# A nanobody against an AAA family ATPase

The surface covered by this nanobody lies largely along the C-terminal helix of the target, an AAA family ATPase from Hyphomicrobiales. That helix presents a mixture of acidic and hydrophobic side chains. Beside it, the site takes in the target's N-terminus, the ends of two other helices and the loops that follow them.

Target sequence: MPVIAAFNSKGGSTKSTALLVLADSLARQNASVTVIDTDPQRSIANWREQATTSTIEVIEQTSSTGIHKAIKDASAKSAFVFVDMAGFTSDMRTPVVSRADLMIIPMQPSPEDARKAADSFALITSDEETLGRTVDKRILWSRTVPNMISRVERKIMAEIQGNDVPSFTTHLHERSAYKAMMLEGVPLAELNRDEYNGVDKAITNADLLAAELVEYIINKQEKAA

Starting nanobody sequence: QVQLVESGGGSVQAGGSLRLSCAASGVDGKILWMGWFRQAPGKQREFVAAIGGKGRATYYADSVKGRFTITRDNAKNTMYLQMDSLKPEDTAVYYCNAIVKSSSGRLYVYWGQGTQVTVSS

Predicted complex (target, then binder):
């Protein structure tokens, strides 16, 4: 079953939030989903402890010695396996890079994230050289505003595309509901709509992105067969 | 509305064969993926086999590789699981599963009701 990893060199909440939003979207659609949380901040594991109604299985792997087995076991049980990658040691990265079918690199189209993207690509390239294997990689443009892409943002996006790393066409937009999901520790659809605006738009954005992701992976595998 | 209808379950002696079928009806959109999962009493549901929507890409759990064969008839929206060299540990309820991209562009995941397979020694 497909193994989908999320990585960026700075780590942090954008990566973990994007991965959880995708996993939550598929679980809402009754897919079997496992997330392997290798990030030392434990953002997804902490969310799952509070989100008791979620059907997502979360497995914590905070040491490198168990990552291969955790991925193999999850792939035997779940239709989708997501890995929230630790960003700073090769010991934590290379087991994931060796087994991933796709690496998602969430980033904002900002100057700071462009510099971090270069670092992220360099780390993955080093891991690929160590393993003797290339891994499929795609940028997920994150925290963008619909129909409000600035000239600076367009220039950054064009420069990143010039490095031969493709991106998803669907962005994960800037939506307070995604932050609220993490804060409240609930599945996205369970947010209190009296308290949080734009929940339905956030669900639609997440679901269209998840559909693009899944169709991409399955079509690629069908073409290779 | 999408329905998955399973057939072909039953009882067989070890070393025997069964063929499961799963017919999908009411599909508004494109079937991206179909598969089989199984659950033995007191155990977790586990993956068995899957096939891509065009019938080209196939996947098998290690425990069934070489014994089970998944195929698909795209014209009938039906997938088949040929189960050969059956063992008592293959005894379980077998569930059909499908991932559909609807005409709205969203994904939906459907499950069948399950069919019992019993392999006696």
């Amino acid at each position: 079953m497909p193994v989908i990893a999320a990585f960026n060199s700075k780590g942090g909440s954008t990566k973990s939030t994007a991965l959880l939003v995708l996993a939550d979207s598929l679980a809402r659609q009754n897919a079997s989903v496992t997330v392997i949380d290798t990030d030392p901040q434990r953002s997804i594991a902490n969310w799952r402890e509070q989100a008791t109604t979620s059907t997502i299985e979360v497995i914590e792997q905070t040491s490198s010695t168990g990552i291969h087995k955790a991925i193999k076991d999850a792939s035997a049980k779940s239709a989708f396996v997501f890995v929230d990658m630790a960003g700073f040691t090769s010991d934590m990265r290379t087991p994931v890079v060796s087994r991933a079918d796709l690496m998602i690199i969430p980033m904002q189209p900002s100057p700071e994230d462009a510099r971090k993207a270069a670092d992220s690509f360099a780390l993955i390239t080093s891991d690929e050289e160590t393993l003797g294997r290339t891994v499929d990689k795609r940028i997920l443009w994150s925290r963008t505003v619909p129909n409000m892409i600035s000239r600076v943002e367009r220039k950054i996006m064009a420069e990143i595309q010039g490095n031969d790393v493709p991106s998803f066409t669907t962005h994960l937009h800037e939506r307070s509901a995604y932050k609220a999901m993490m804060l409240e520790g609930v599945p996205l659809a369970e947010l209190n709509r009296d308290e949080y605006n734009g929940v339905d738009k956030a669900i639609t954005n997440a679901d269209l992105l998840a559909a693009e992701l899944v169709e991409y992976i399955i079509n690629k595998q069908e073409k290779a067969a | 509305q999408v329905q998955l209808v399973e057939s072909g379950g039953g009882s067989v002696q070890a070393g025997g064969s069964l063929r499961l079928s799963c017919a999908a009806s009411g599909v508004d959109g494109k079937i991206l993926w179909m598969g089989w999962f199984r659950q033995a009493p007191g155990k977790q549901r586990e993956f068995v086999a899957a096939i891509g929507g065009k019938g080209r890409a196939t996947y098998y759990a290690d425990s069934v590789k070489g014994r089970f064969t998944i195929t698909r008839d795209n014209a009938k929206n039906t997938m088949y699981l040929q189960m050969d060299s059956l063992k008592p540990e293959d005894t379980a309820v077998y569930y059909c599963n499908a991932i559909v991209k609807s005409s709205s562009g969203r994904l939906y995941v459907y499950w069948g009701q399950g069919t019992q397979v019993t392999v006696s020694s």

Residues are numbered sequentially along each chain, without an antibody numbering scheme. All structures and effects on binding described here are computed, and none is measured. Each design is made from the template, meaning the best design so far, and is compared with it.

## The binding loops and the C-terminal helix

The first design changes Y to R at position 108, in CDR3, and scores about level with the template. The tyrosine only grazes the target's Q29, whereas the arginine forms a hydrogen bond with it. Meanwhile the binder's R106 stops resting against the target's D207. The gain and the loss may offset each other, and the edit is not kept.

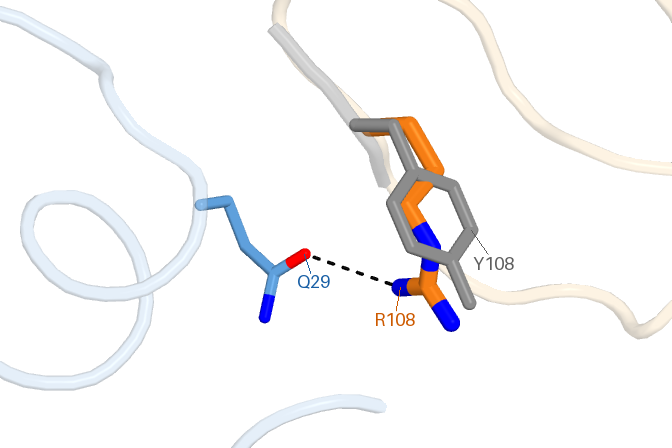
Y to R at position 108 beside the target's Q29, with the old side chain in gray, the new one in orange and the target in blue. Only one of the repeated predictions is pictured each time, with dashes for its possible hydrogen bonds; the text counts only contacts that most of the models share.

Changing G to M at position 52, in CDR2, together with V to L at position 109, in CDR3, gives a design that scores far below the template. The binder's G52 makes a backbone hydrogen bond to the target's E222. Its V109 lies against the target's Q29, N30 and A31, with a backbone-to-backbone hydrogen bond to Q29. Either larger side chain might crowd its site, but the edited binder is not reliably placed on the target, so the new contacts are unknown. Both edits are dropped.

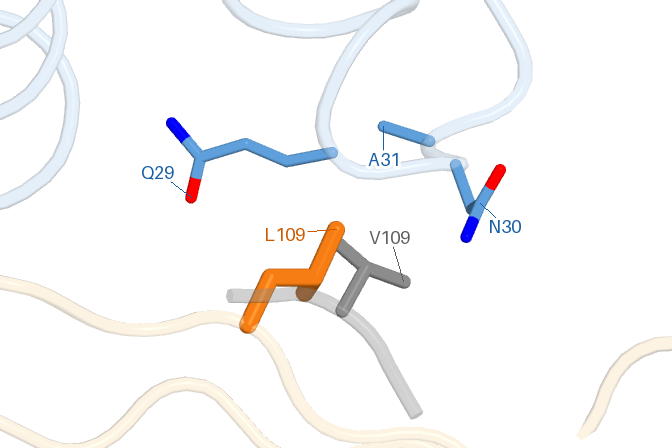
V to L at position 109, near the target's Q29, N30 and A31.

With K to S at position 101 and G to S at position 105, both in CDR3, the design falls far below the template. The lysine lies against the target's E215 and forms a salt bridge with it, while the glycine just brushes the target's L208 and A211. No dependable binding arrangement emerges for the variant. Serine is short and uncharged, so the lost salt bridge is a plausible cause, although the edits cannot be separated.

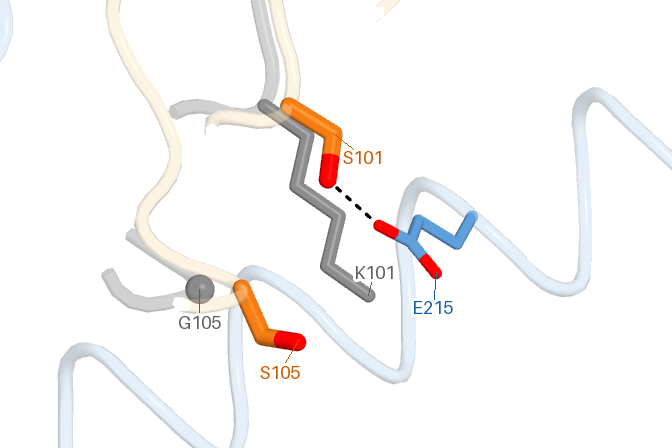
K to S at position 101 and G to S at position 105, with the target's E215.

The next design combines L to Q at position 32, in CDR1, with G to T at position 53, in CDR2, and scores far lower. The leucine rests on the target's E215 and I218, and the glycine sits at the edge of contact with its E222. The variant's position on the target is uncertain. Glutamine may suit I218 less well than a hydrophobic side chain, or threonine may restrict a loop shape that glycine allows.

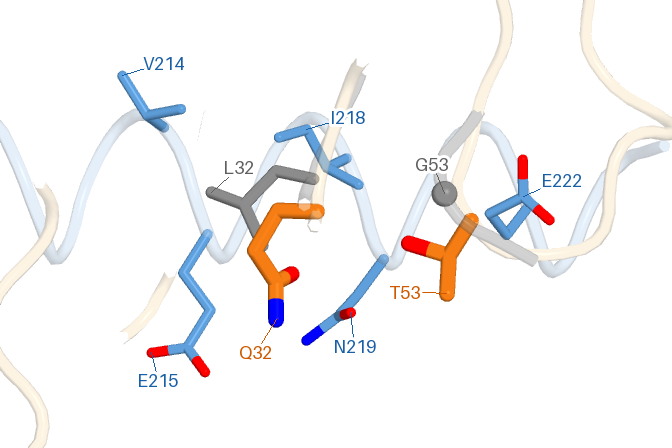
L to Q at position 32 and G to T at position 53, with the target's V214, E215, I218, N219 and E222.

K to Y at position 101 and R to S at position 106 together put the design far below the template. The original side chains form salt bridges with the target's E215 and D207, respectively, and neither replacement carries a charge. The model no longer docks convincingly. Both designs that remove K101 fare badly, which suggests that its charge matters, but each carries another edit.

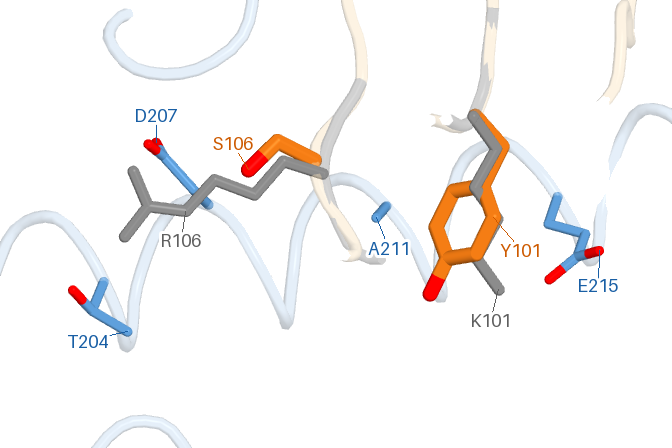
K to Y at position 101 and R to S at position 106, laid onto the template's pose, with the target's T204, D207, A211 and E215.

## CDR2, the helix end and the edge of CDR3

A design with G to I at position 55 and Y to I at position 59, both in CDR2, scores far beneath the template. The glycine makes only glancing contact with the target's E222, while the tyrosine lies against the target's Q221 and hydrogen-bonds to it. The variant has no trustworthy placement. A branched side chain could strain the loop at position 55, though the edit at position 59 may also contribute.

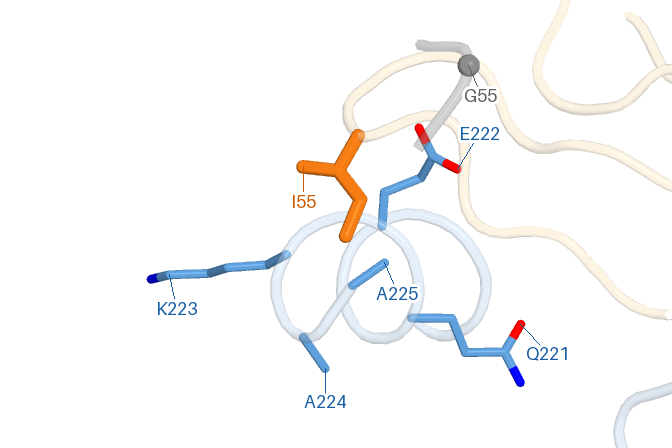
G to I at position 55, laid onto the template's pose, with the target's Q221, E222, K223, A224 and A225.

On its own, G to K at position 52 also scores far below the template. Lysine might seem a natural partner for the target's E222, which the glycine binds through its backbone, yet the variant is not placed with any certainty. Together with the earlier methionine, this suggests that the position has little room for a long side chain, whatever its charge. Glycine stays.

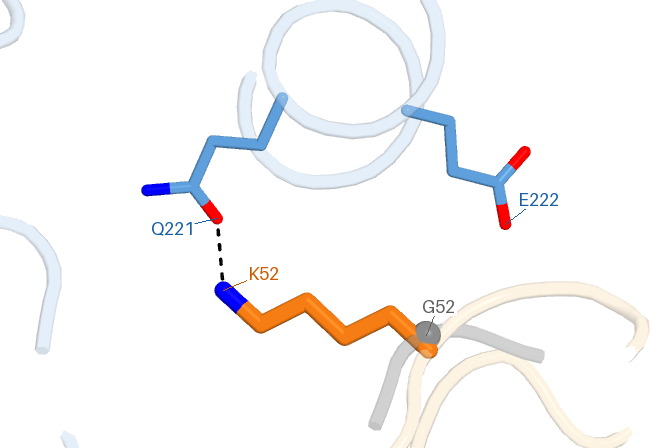
G to K at position 52, with the target's Q221 and E222.

Editing S to M at position 104, in CDR3, leaves the design roughly even with the template. The serine skims the target's L208, and the methionine finds no lasting contact. Elsewhere, the binder's G53 gains a backbone hydrogen bond to the target's E222, and its V109 loses the one to Q29. Position 104 appears peripheral, and serine is retained.

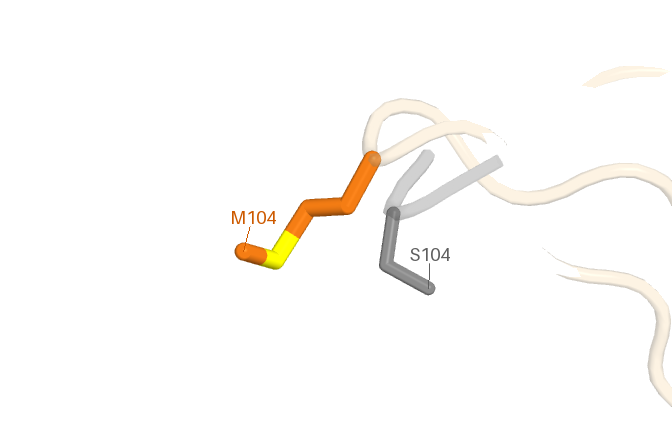
S to M at position 104, with no target residue close enough to be drawn.

Y to N at position 59 scores above the template. The tyrosine's packing and hydrogen bond with the target's Q221 give way to a faint contact from asparagine. The binder's G53 gains a backbone hydrogen bond to E222, while V109 loses its backbone bond to Q29. That same exchange accompanies the neutral edit at position 104, so the contacts do not explain the improvement. The design with N59 becomes the template.

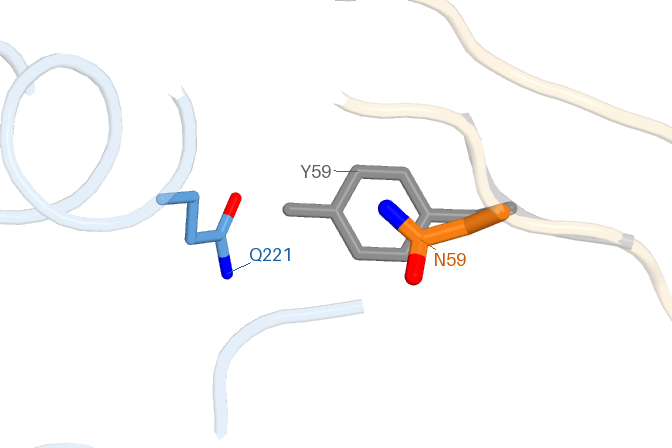
Y to N at position 59, beside the target's Q221.

Pairing L to P at position 32 with R to K at position 56, in CDR2, drops the design far below this template. The leucine packs against the target's E215 and I218, and the arginine binds E222 through its backbone. How the variant would sit on the target is unclear. Lysine preserves both charge and backbone chemistry, whereas proline shortens the side chain and constrains the loop. Proline is thus the likelier cause, though it is not tested alone, and neither edit is kept.

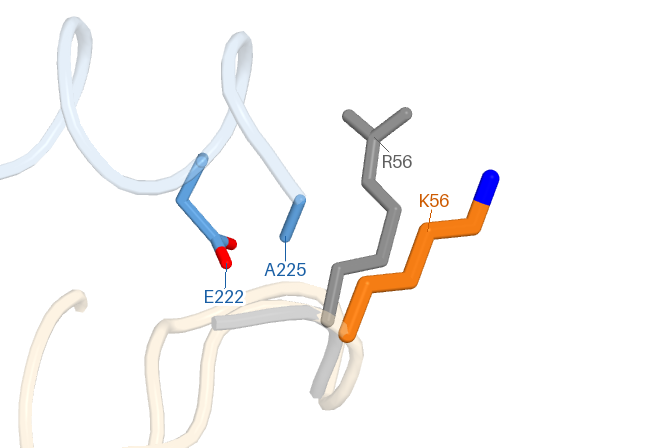
R to K at position 56, with the target's E222 and A225.

## The Q29 region and the face of the helix

The edit Y to N at position 108 lifts the design above the template. Both side chains make only marginal contact with the target's Q29, so the contacts offer no explanation. A small polar residue may simply suit this edge of the interface better than an aromatic ring. N108 joins N59 in the template.

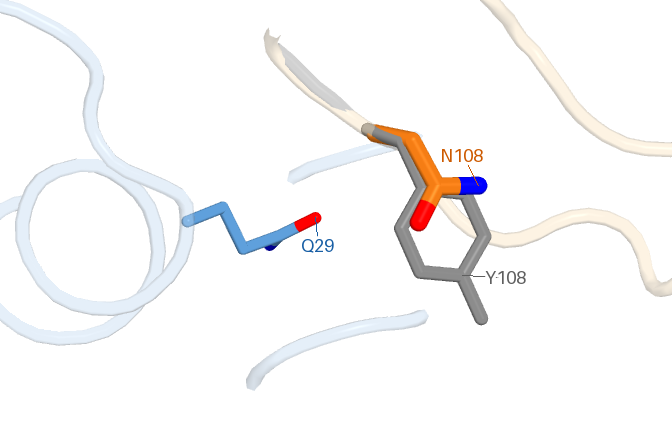
Y to N at position 108, beside the target's Q29.

V to T at position 109 scores far below the template. Valine packs against the target's Q29, N30 and A31. Threonine hydrogen-bonds to the backbone of Q29 but packs only on N30. The two side chains are similar in shape, so the result suggests that a hydroxyl group is a poor substitute for nonpolar packing here. Valine remains.

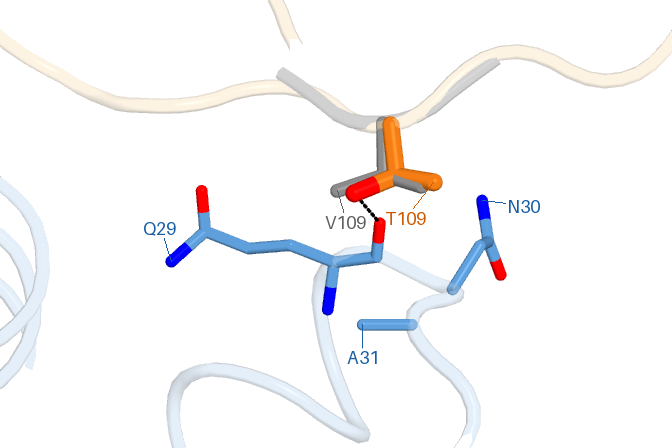
V to T at position 109, with the target's Q29, N30 and A31.

With A to Y at position 57, in CDR2, the design again scores far lower. Both residues pack against the target's Q221 and E222 and make a backbone hydrogen bond to E222, and the binder's V109 even regains its backbone bond to Q29. These contacts do not account for the decline. The ring may be awkward to accommodate at the helix end, and alanine is kept.

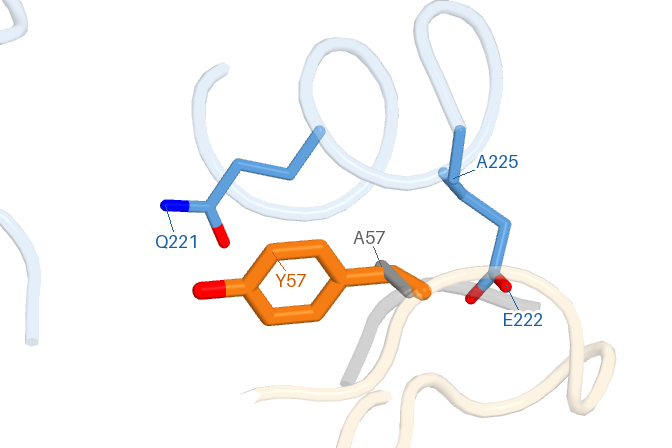
A to Y at position 57, with the target's Q221, E222 and A225.

Combining W to Q at position 33, in CDR1, with L to V at position 107, in CDR3, scores above the template. Glutamine rests on the target's I218, as the tryptophan does. Valine keeps the leucine's contact with the target's A211 but no longer reaches V214. Nearby, the binder's N108 gains a hydrogen bond to the target's Q29, and V109 trades its packing on Q29 for a backbone-to-backbone bond. The smaller side chains may let CDR3 settle more favorably, although neither edit can be credited alone. Both enter the template.

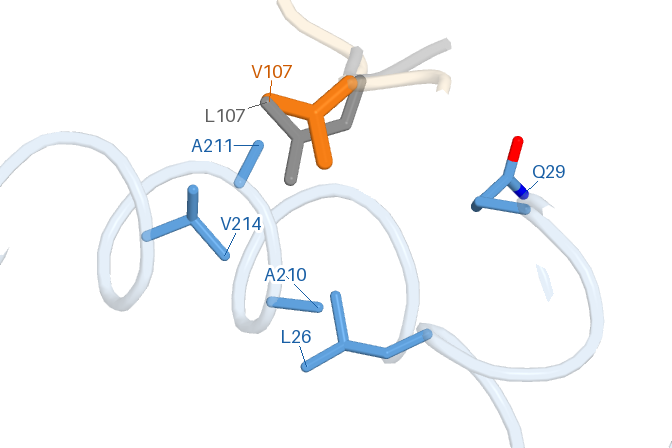
L to V at position 107, with the target's L26, Q29, A210, A211 and V214.

R to M at position 56 scores on a par with the template. Methionine keeps the backbone hydrogen bond to the target's E222, which suggests that the positive charge adds little here. The template keeps its arginine.

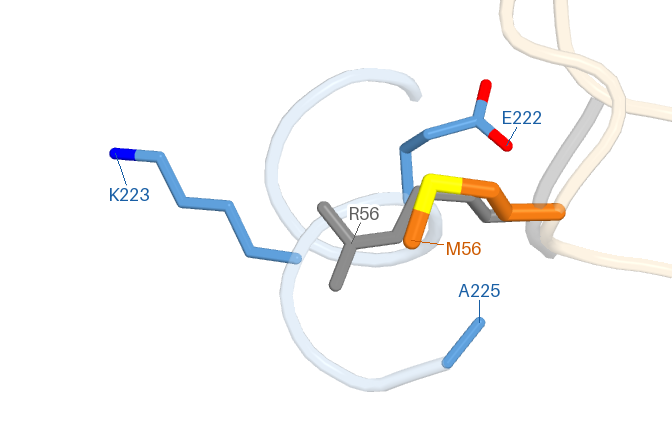
R to M at position 56, with the target's E222, K223 and A225.

## The whole interface

The best design carries W to Q at position 33, Y to N at position 59, L to V at position 107 and Y to N at position 108. It scores far above the starting nanobody, and its interface is predicted with confidence.

Final nanobody sequence: QVQLVESGGGSVQAGGSLRLSCAASGVDGKILQMGWFRQAPGKQREFVAAIGGKGRATNYADSVKGRFTITRDNAKNTMYLQMDSLKPEDTAVYYCNAIVKSSSGRVNVYWGQGTQVTVSS

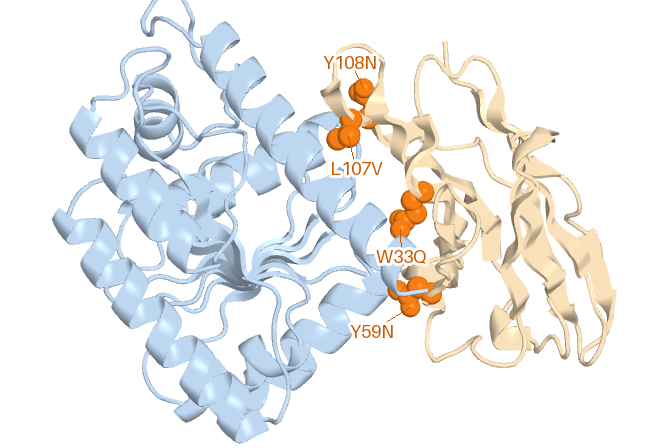
The final complex, with the target in pale blue, the binder in pale orange and the side chains that differ from the start as orange spheres.

The predictions favor a binder that matches the C-terminal helix in both charge and packing. The binder's K30 and K101 pair with the target's E215, and R106 pairs with D207. Its hydrophobic L32 and I99 cover I218, and V107 rests on A211. Designs that replace L32, K101 or R106 score far lower, though always with another edit present. In the framework, the binder's F37, Q44 and F47 extend the interface to the target's A79, K77, M1 and A76, and W111 binds the backbone of N30, but these positions are untested.

The target's E222 is held largely by the CDR2 backbone at positions 54, 56 and 57. Here the predictions favor glycine at position 52, alanine at position 57 and asparagine at position 59. Beside the target's Q29, N30 and A31, they favor asparagine at binder position 108 and nonpolar valine at position 109. Binder positions 56 and 104 tolerate methionine without benefit. The changes to avoid are added bulk at positions 52 and 57, a polar threonine at position 109 and, more tentatively, loss of the positive charges facing the helix.